# Substitutions in a minibinder against a YecA family protein

The starting design is an 81-residue minibinder that lays its first two helices across a largely helical surface of its target, a YecA family protein from Methylococcales. Every structure and outcome here is a model's prediction rather than an experimental result.

Target: MTYQIINAIVVQSDAELSAGQAHGMATGMLCANEQAQSAQWLTELFQHATPLTDEDRATLMHLFEDTRSLLVSDDFEFDLLLPSDDALLSEQVEALTYWCQGFLLGVGFTHAASDLSREAGEILKDIVEFTKLDTEAEGEEDESDFMEITEYMRSAVLLLRSELNNKGER

Starting design: NEEAESYLTLFEVTAEVIEGENDPKELGRKKRMIKRLLRMFKNRYEELLEKGELDEDDEEIAEVFEDAIEYFEEELEEVNQ

Computed backbone of the complex, before any changes:
Amino acid sequence: MTYQIINAIVVQSDAELSAGQAHGMATGMLCANEQAQSAQWLTELFQHATPLTDEDRATLMHLFEDTRSLLVSDDFEFDLLLPSDDALLSEQVEALTYWCQGFLLGVGFTHAASDLSREAGEILKDIVEFTKLDTEAEGEEDESDFMEITEYMRSAVLLLRSELNNKGER
Amino acid sequence: NEEAESYLTLFEVTAEVIEGENDPKELGRKKRMIKRLLRMFKNRYEELLEKGELDEDDEEIAEVFEDAIEYFEEELEEVNQ
Repeated sequence: MTYQIINAIVVQSDAELSAGQAHGMATGMLCANEQAQSAQWLTELFQHATPLTDEDRATLMHLFEDTRSLLVSDDFEFDLLLPSDDALLSEQVEALTYWCQGFLLGVGFTHAASDLSREAGEILKDIVEFTKLDTEAEGEEDESDFMEITEYMRSAVLLLRSELNNKGER
Repeated sequence: NEEAESYLTLFEVTAEVIEGENDPKELGRKKRMIKRLLRMFKNRYEELLEKGELDEDDEEIAEVFEDAIEYFEEELEEVNQ
């Protein structure tokens, strides 16, 4: 699934949403509860938005289920849904900020009343800082920082999933 | 009370996101995010109250929810002005 395809569907239904925010929210919901349902995700995304076509709904549900599968995979293939390397760095950073916002909302919507470790709380606070990045990023130093943040996020997601779903299970 | 501390952390994290979004061009996004957060905290508060009898830990959690709801209602009112 590419960012462009998903973004076309999401923006069509609500111009103030983005594919990054949608995927971030799906990821956050699945980290907080691996049994989260794609129907719940669509409800939180679109609220009162125009109904999706059956094809577009199926595409979004497929993204959600692919995300679920990647999060439980032992091969570490999970990645954030962001604009490709061909996009402007500023667009990639902006999408990352929306992704992180969606992620925090997704965790908030589905988090069971369980304890957060101090480490999990610190990770969530790091993600808040990523929602505040300067979106006018450019140059090799900013590109390197963007890459480091996305690599951090891949690891952070897996750690948070483990902690938020730790009710006597793996 | 560790559960209350967890909800306080979530409140603080989400409040910081809202406080950081001050671009007038992004006001619609801020408003939508506040409404979603209000719904989440209100639903959790109502679920807690449905238990009927609240122990001391429950009362601490309820206070966090009450504070979060008040905060986000004030933020929503400011955005609507």

The binder's helix 1 runs along the target's Asp115 and Leu116 loop and on to Leu104, Leu124 and Val128. Helix 2 covers target Leu105 and Phe109, with arginines reaching the surrounding polar groups.

## Y7L and V17H

On binder helix 1, Tyr7 grazes target His111 and Val17 rests on target Val128. Should Y7L with V17H be considered a gain-of-binding variant?

No, it is predicted to lose binding, and the starting design stays. No reliable pose emerges. A larger, polar histidine may fit poorly against target Val128, but either substitution could be responsible.

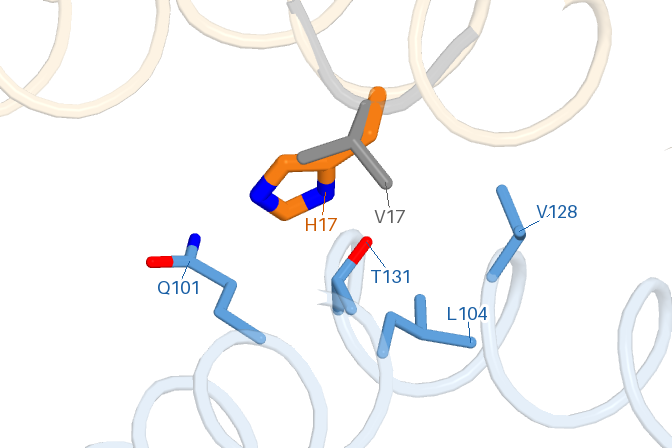
V17H laid onto the earlier pose near target Leu104 and Val128, with the old side chain gray, the new one orange and target residues blue. Here and below, any dashes link polar atoms that lie close in one sampled model; the text goes by what most predictions agree on, which may be fewer bonds.

## R32V and R39N

On binder helix 2, Arg32 forms a salt bridge with target Asp14 and leans on target Glu16, while Arg39 pairs with target Glu44. Can the R32V and R39N variant out-bind the best design so far?

No, the prediction is roughly a tie, and neither substitution is kept. Val32 still meets target Glu16, and Asn39 only brushes target Gln47. Both salt bridges vanish, suggesting that they add little here, as is common for charge pairs exposed to water.

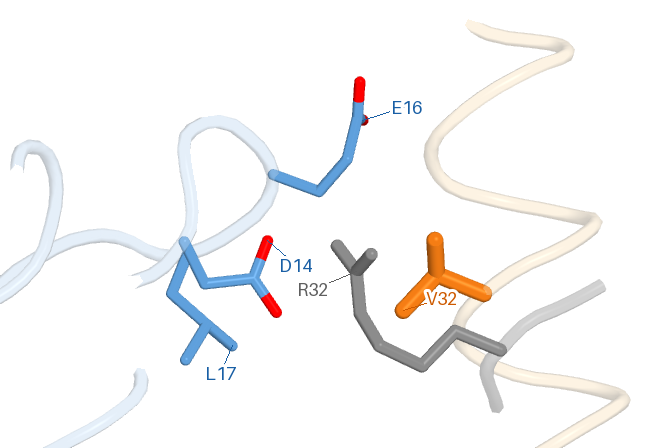
R32V beside target Asp14, Glu16 and Leu17.

## Y7I and R44I

Binder Tyr7 skims target His111, and Arg44 on helix 2 hydrogen-bonds to the backbone of target Gly108, Phe109 and His111. Where does the Y7I and R44I variant land relative to the best design so far?

It lands below it in the prediction and is dropped. With no dependable pose, contacts cannot explain the loss or assign it to either isoleucine.

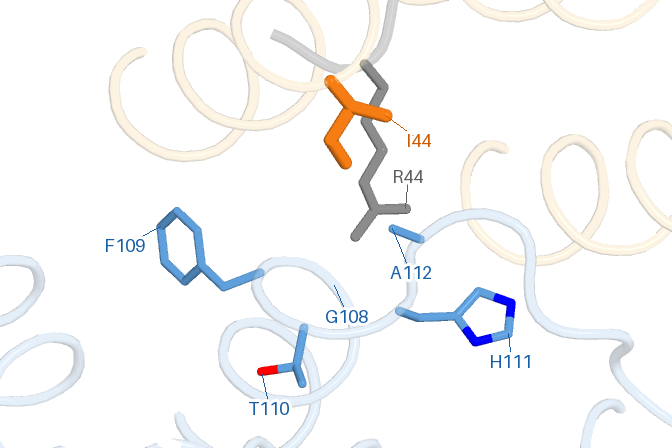
R44I beside target Gly108, Phe109 and His111.

## R32K

This step changes only binder Arg32, the partner of target Asp14 and Glu16. How does R32K fare compared with the best design so far?

It is predicted to fare about equally, so arginine stays. Lysine retains the charge and the contact with target Glu16 but lacks the salt bridge, which again appears dispensable.

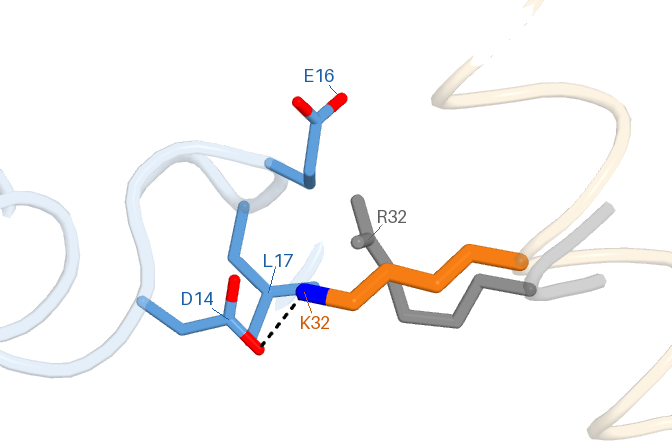
R32K near target Asp14, Glu16 and Leu17.

## E2I and L37P

Binder Glu2, on helix 1, sits against the similarly charged target Asp115, and Leu37, on helix 2, touches target Leu105. Does binding rise after E2I and L37P?

No, predicted binding stays about flat, and the pair is set aside. The pose shifts, leaving Ile2 in faint contact with target Ser114, and Pro37 with target Gln101 and Leu105. Helix 1 gains contacts at target Val128 and Thr131 and loses others at His111 and Leu116. Relief of charge repulsion might offset the strain of proline in a helix.

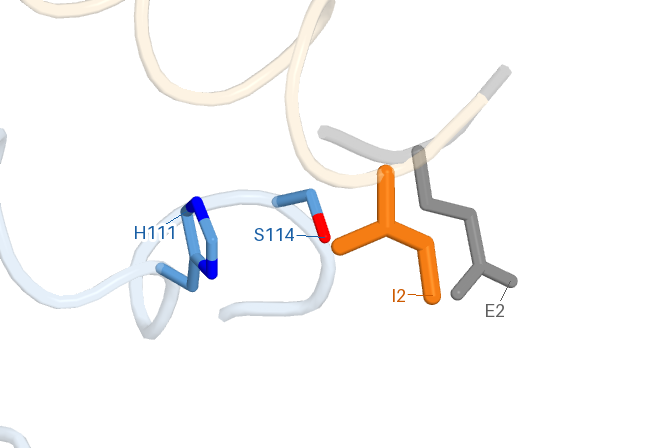
E2I near target His111 and Ser114, with the old binder laid onto the new pose.

## R44M

Binder Arg44 still bonds to the target backbone at Gly108, Phe109 and His111. Should R44M be considered a gain-of-binding variant?

Yes, it gains predicted binding and becomes the best design so far. Met44 has no lasting target contact. Elsewhere, binder Tyr7 settles on target Ser114, Glu2 leaves target Asp115, and Leu10 leaves target His111. The benefit may be indirect, through a seating with less repulsion. Losing arginine's hydrogen bonds therefore seems insufficient to explain the earlier Y7I and R44I result.

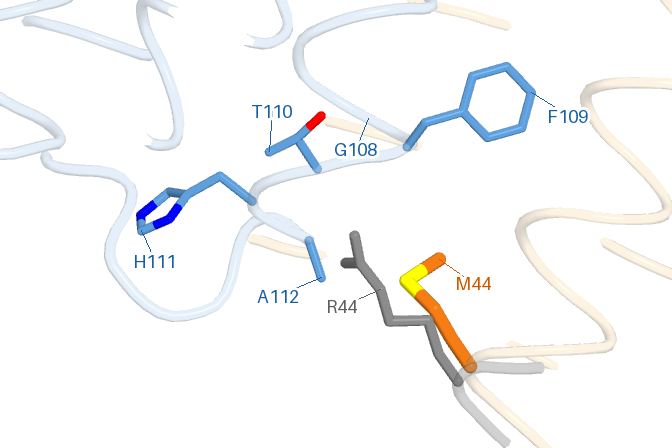
R44M beside target Gly108, Phe109 and His111.

## V13A and M33V

Binder Val13, on helix 1, nestles against target Leu104 and Val128, while Met33, on helix 2, meets target Gln101. Can the V13A and M33V variant out-bind the best design so far?

No, it is predicted to fall far short and is discarded. It finds no convincing pose. Both side chains shrink, probably hollowing out the middle of the interface, though their effects cannot be separated.

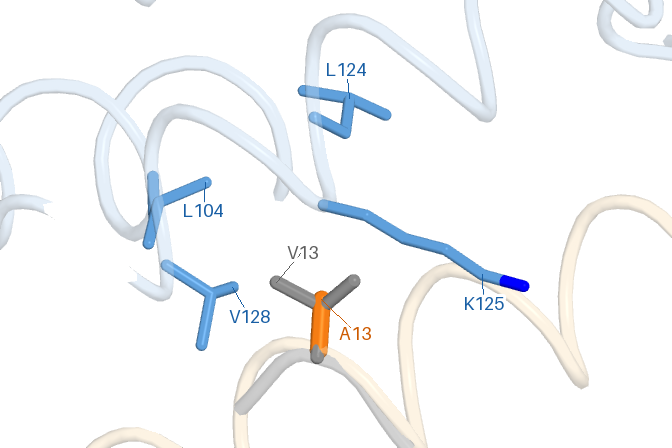
V13A among target Leu104, Leu124 and Val128.

## T9E and E26I

Binder Thr9, on helix 1, lies against target Leu116. Glu26, in a binder loop, hydrogen-bonds to target Tyr98 near the negative target Glu94. Where does the T9E and E26I variant land relative to the best design so far?

The prediction puts it far below, and it is not kept. Its placement on the target is uncertain. A charge beside a leucine could be costly, as could isoleucine's inability to form the side-chain hydrogen bond to the tyrosine.

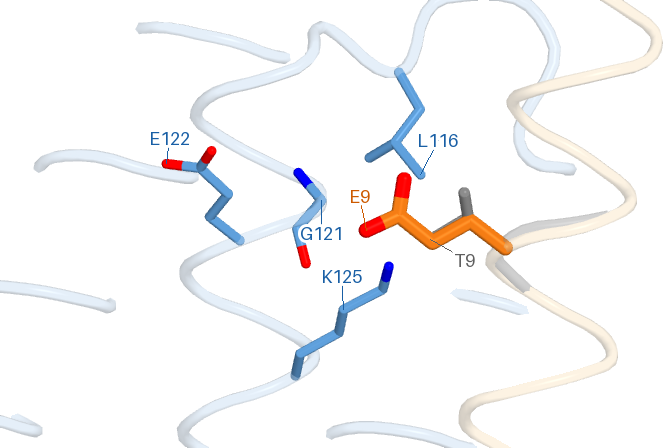
T9E laid onto the earlier pose near target Leu116, Glu122 and Lys125.

## L37I and R39Q

Binder Leu37 contacts target Leu105, while Arg39 pairs with target Glu44 and touches target Gln47. How does the L37I and R39Q variant compare with the best design so far?

It is predicted to fare worse and is left behind. Ile37 still reaches target Leu105, Gln39 has no stable partner, and binder Tyr7 loses target Ala113. These contacts do not settle the cause, since earlier variants tolerate both losing this salt bridge and replacing Leu37.

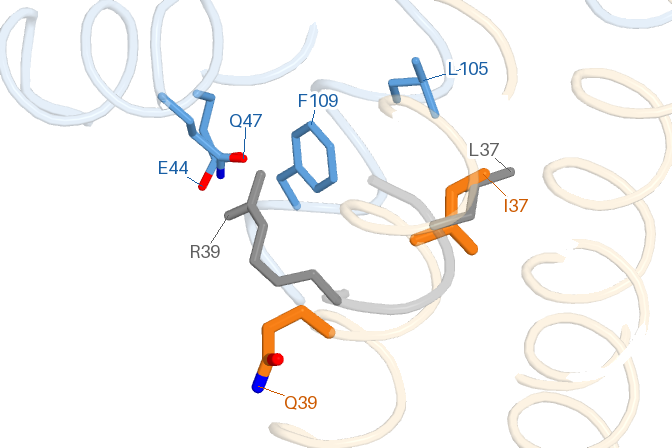
R39Q and L37I with target Glu44, Gln47, Leu105 and Phe109.

## R29N and R36Q

On binder helix 2, Arg29 touches and hydrogen-bonds to target Glu16 and Tyr98, and Arg36 bonds to the backbone of target Leu45. Does binding rise after R29N and R36Q?

Yes, predicted binding rises sharply, and both substitutions are carried forward. Asn29 hydrogen-bonds to target Gln21 and Gln101. Gln36 bonds to the backbone of target Glu44 and lies against target Leu105 and Phe109. Binder Glu21 also gains a bond to target Gln101. Shorter, neutral amides may let the helix sit more snugly without burying charge, although neither can be credited alone.

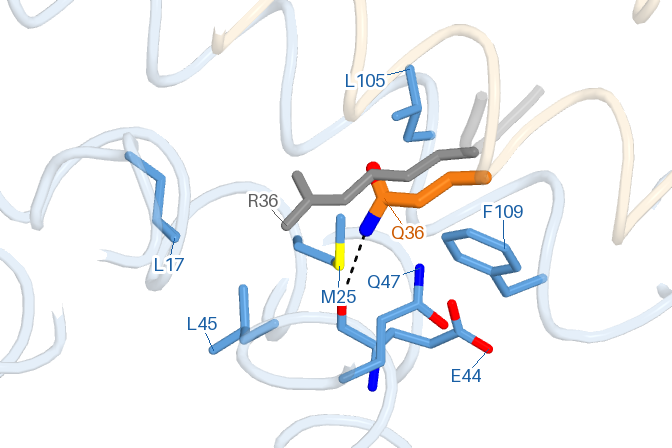
R36Q among target Glu44, Leu45, Leu105 and Phe109.

## M33L

Binder Met33 now spans target Gln101 and Leu105. Does M33L count as a gain-of-binding variant?

No, its predicted effect is neutral, and methionine stays. Leu33 keeps only target Leu105, while a few contacts rearrange elsewhere. A hydrophobic side chain of similar size apparently serves about as well.

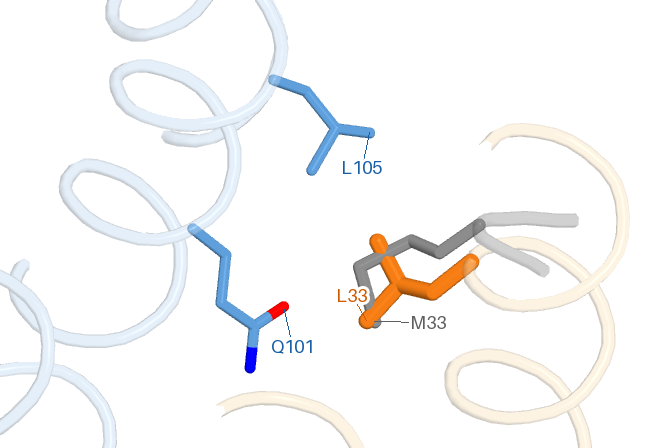
M33L beside target Gln101 and Leu105.

## T14H

Thr14, on binder helix 1, makes no consistent contact with the target. Can T14H out-bind the best design so far?

Yes, in the prediction it can, and it is kept. His14 hydrogen-bonds to the backbone of target Leu104 and presses against Leu104 and Leu105. Binder Val17 regains target Val128, though some other contacts lapse, including binder Glu21's bond. The ring probably fills space that threonine cannot reach while supplying a polar partner for the backbone.

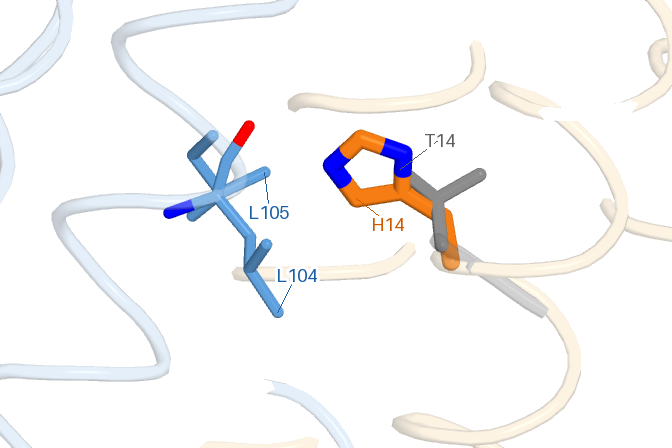
T14H beside target Leu104 and Leu105.

## Y7N

Binder Tyr7 rests on target Ser114. Where does Y7N land relative to the best design so far?

It is predicted to be on par and is not adopted. Asn7 makes no persistent contact, and nearby helix 1 residues trade target Ser114 and Gly108 for Ala113 and His111. This edge seems adaptable enough to do without the aromatic ring.

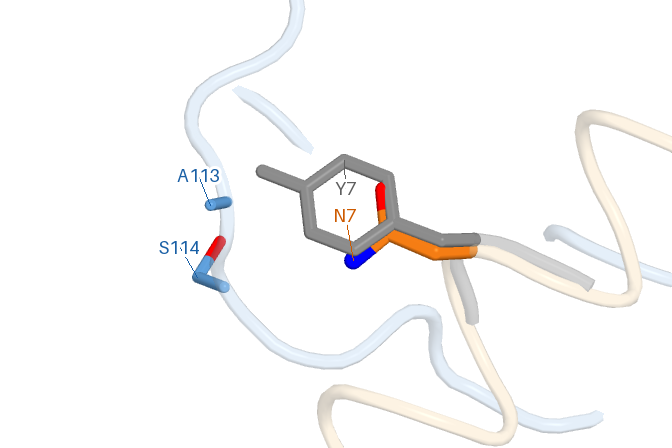
Y7N near target Ala113 and Ser114.

## V13I and R39K

Binder Val13 sits among target Leu104, Leu124 and Val128, and Arg39 pairs with target Glu44. How does the V13I and R39K variant fare against the best design so far?

Predicted binding is about equal, so this step leaves the design unchanged. Ile13 touches the same hydrophobic cluster and Lys39 preserves the salt bridge, so the tie likely reflects conserved chemistry.

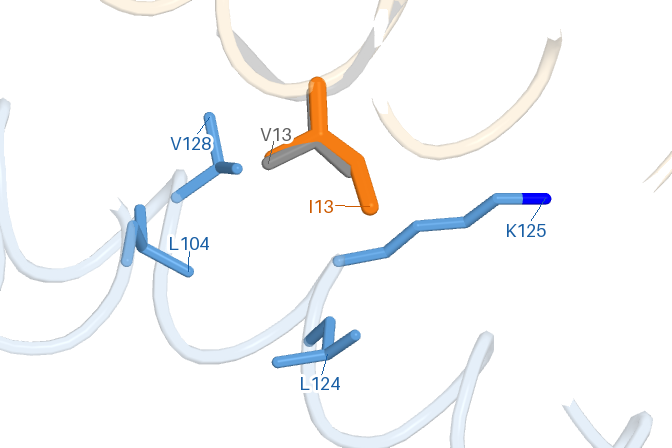
V13I among target Leu104, Leu124 and Val128.

## E26W and L37P

Binder Glu26 leans on and hydrogen-bonds to target Tyr98, while Leu37 meets target Leu105. Does binding rise after E26W and L37P?

No, predicted binding falls steeply, and the pair is rejected. Trp26 lies against target Glu16, Leu17 and Ser18, Pro37 scarcely reaches target Leu105, and binder His14 loses its backbone bond. The bulky ring may pull the binder out of position. Proline could contribute, although it is tolerated earlier alongside E2I.

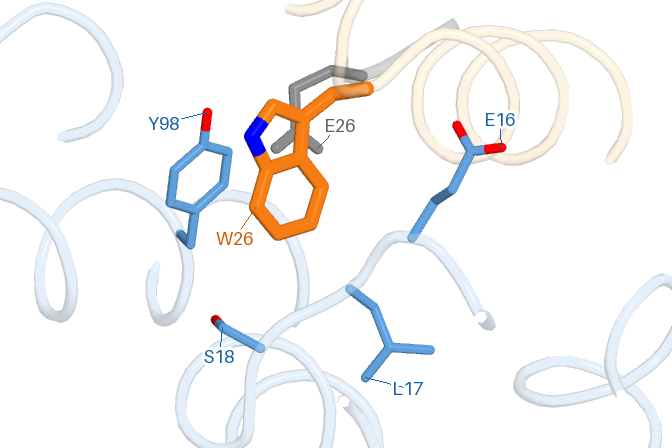
E26W with target Glu16, Leu17, Ser18 and Tyr98, the old binder laid onto the new pose.

## What this target wants from a binder

The best design overall carries T14H, R29N, R36Q and R44M. It is predicted to bind far better than the start, with a confidently modelled interface.

Final design: NEEAESYLTLFEVHAEVIEGENDPKELGNKKRMIKQLLRMFKNMYEELLEKGELDEDDEEIAEVFEDAIEYFEEELEEVNQ

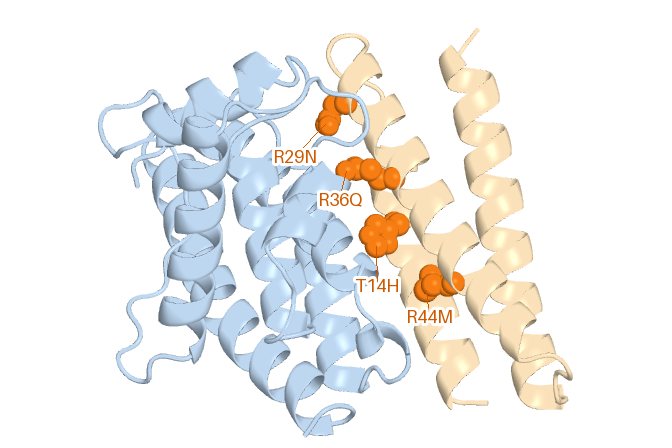
The whole final complex, with the target pale blue, the binder pale orange and side chains that differ from the start as orange spheres.

The predictions favor covering target Leu104, Leu105 and Val128. On binder helix 1, that means valine or isoleucine at 13 and histidine at 14, with Val17 alongside. On helix 2, they favor neutral amides at 29 and 36 together, and methionine or leucine at 33, while Leu37 and Met40 cover target Leu105. Methionine is preferred to arginine at binder position 44, despite lacking a steady contact.

Binder positions 7 and 32 appear tolerant, and the evidence at 39 is mixed. The largest predicted losses come from pairs: shrinking 13 and 33, charging 9 while making 26 hydrophobic, and combining tryptophan at 26 with proline at 37. The predictions therefore favor keeping the central side chains large enough to pack, and retaining binder Thr9 and Glu26 against target Leu116 and Tyr98.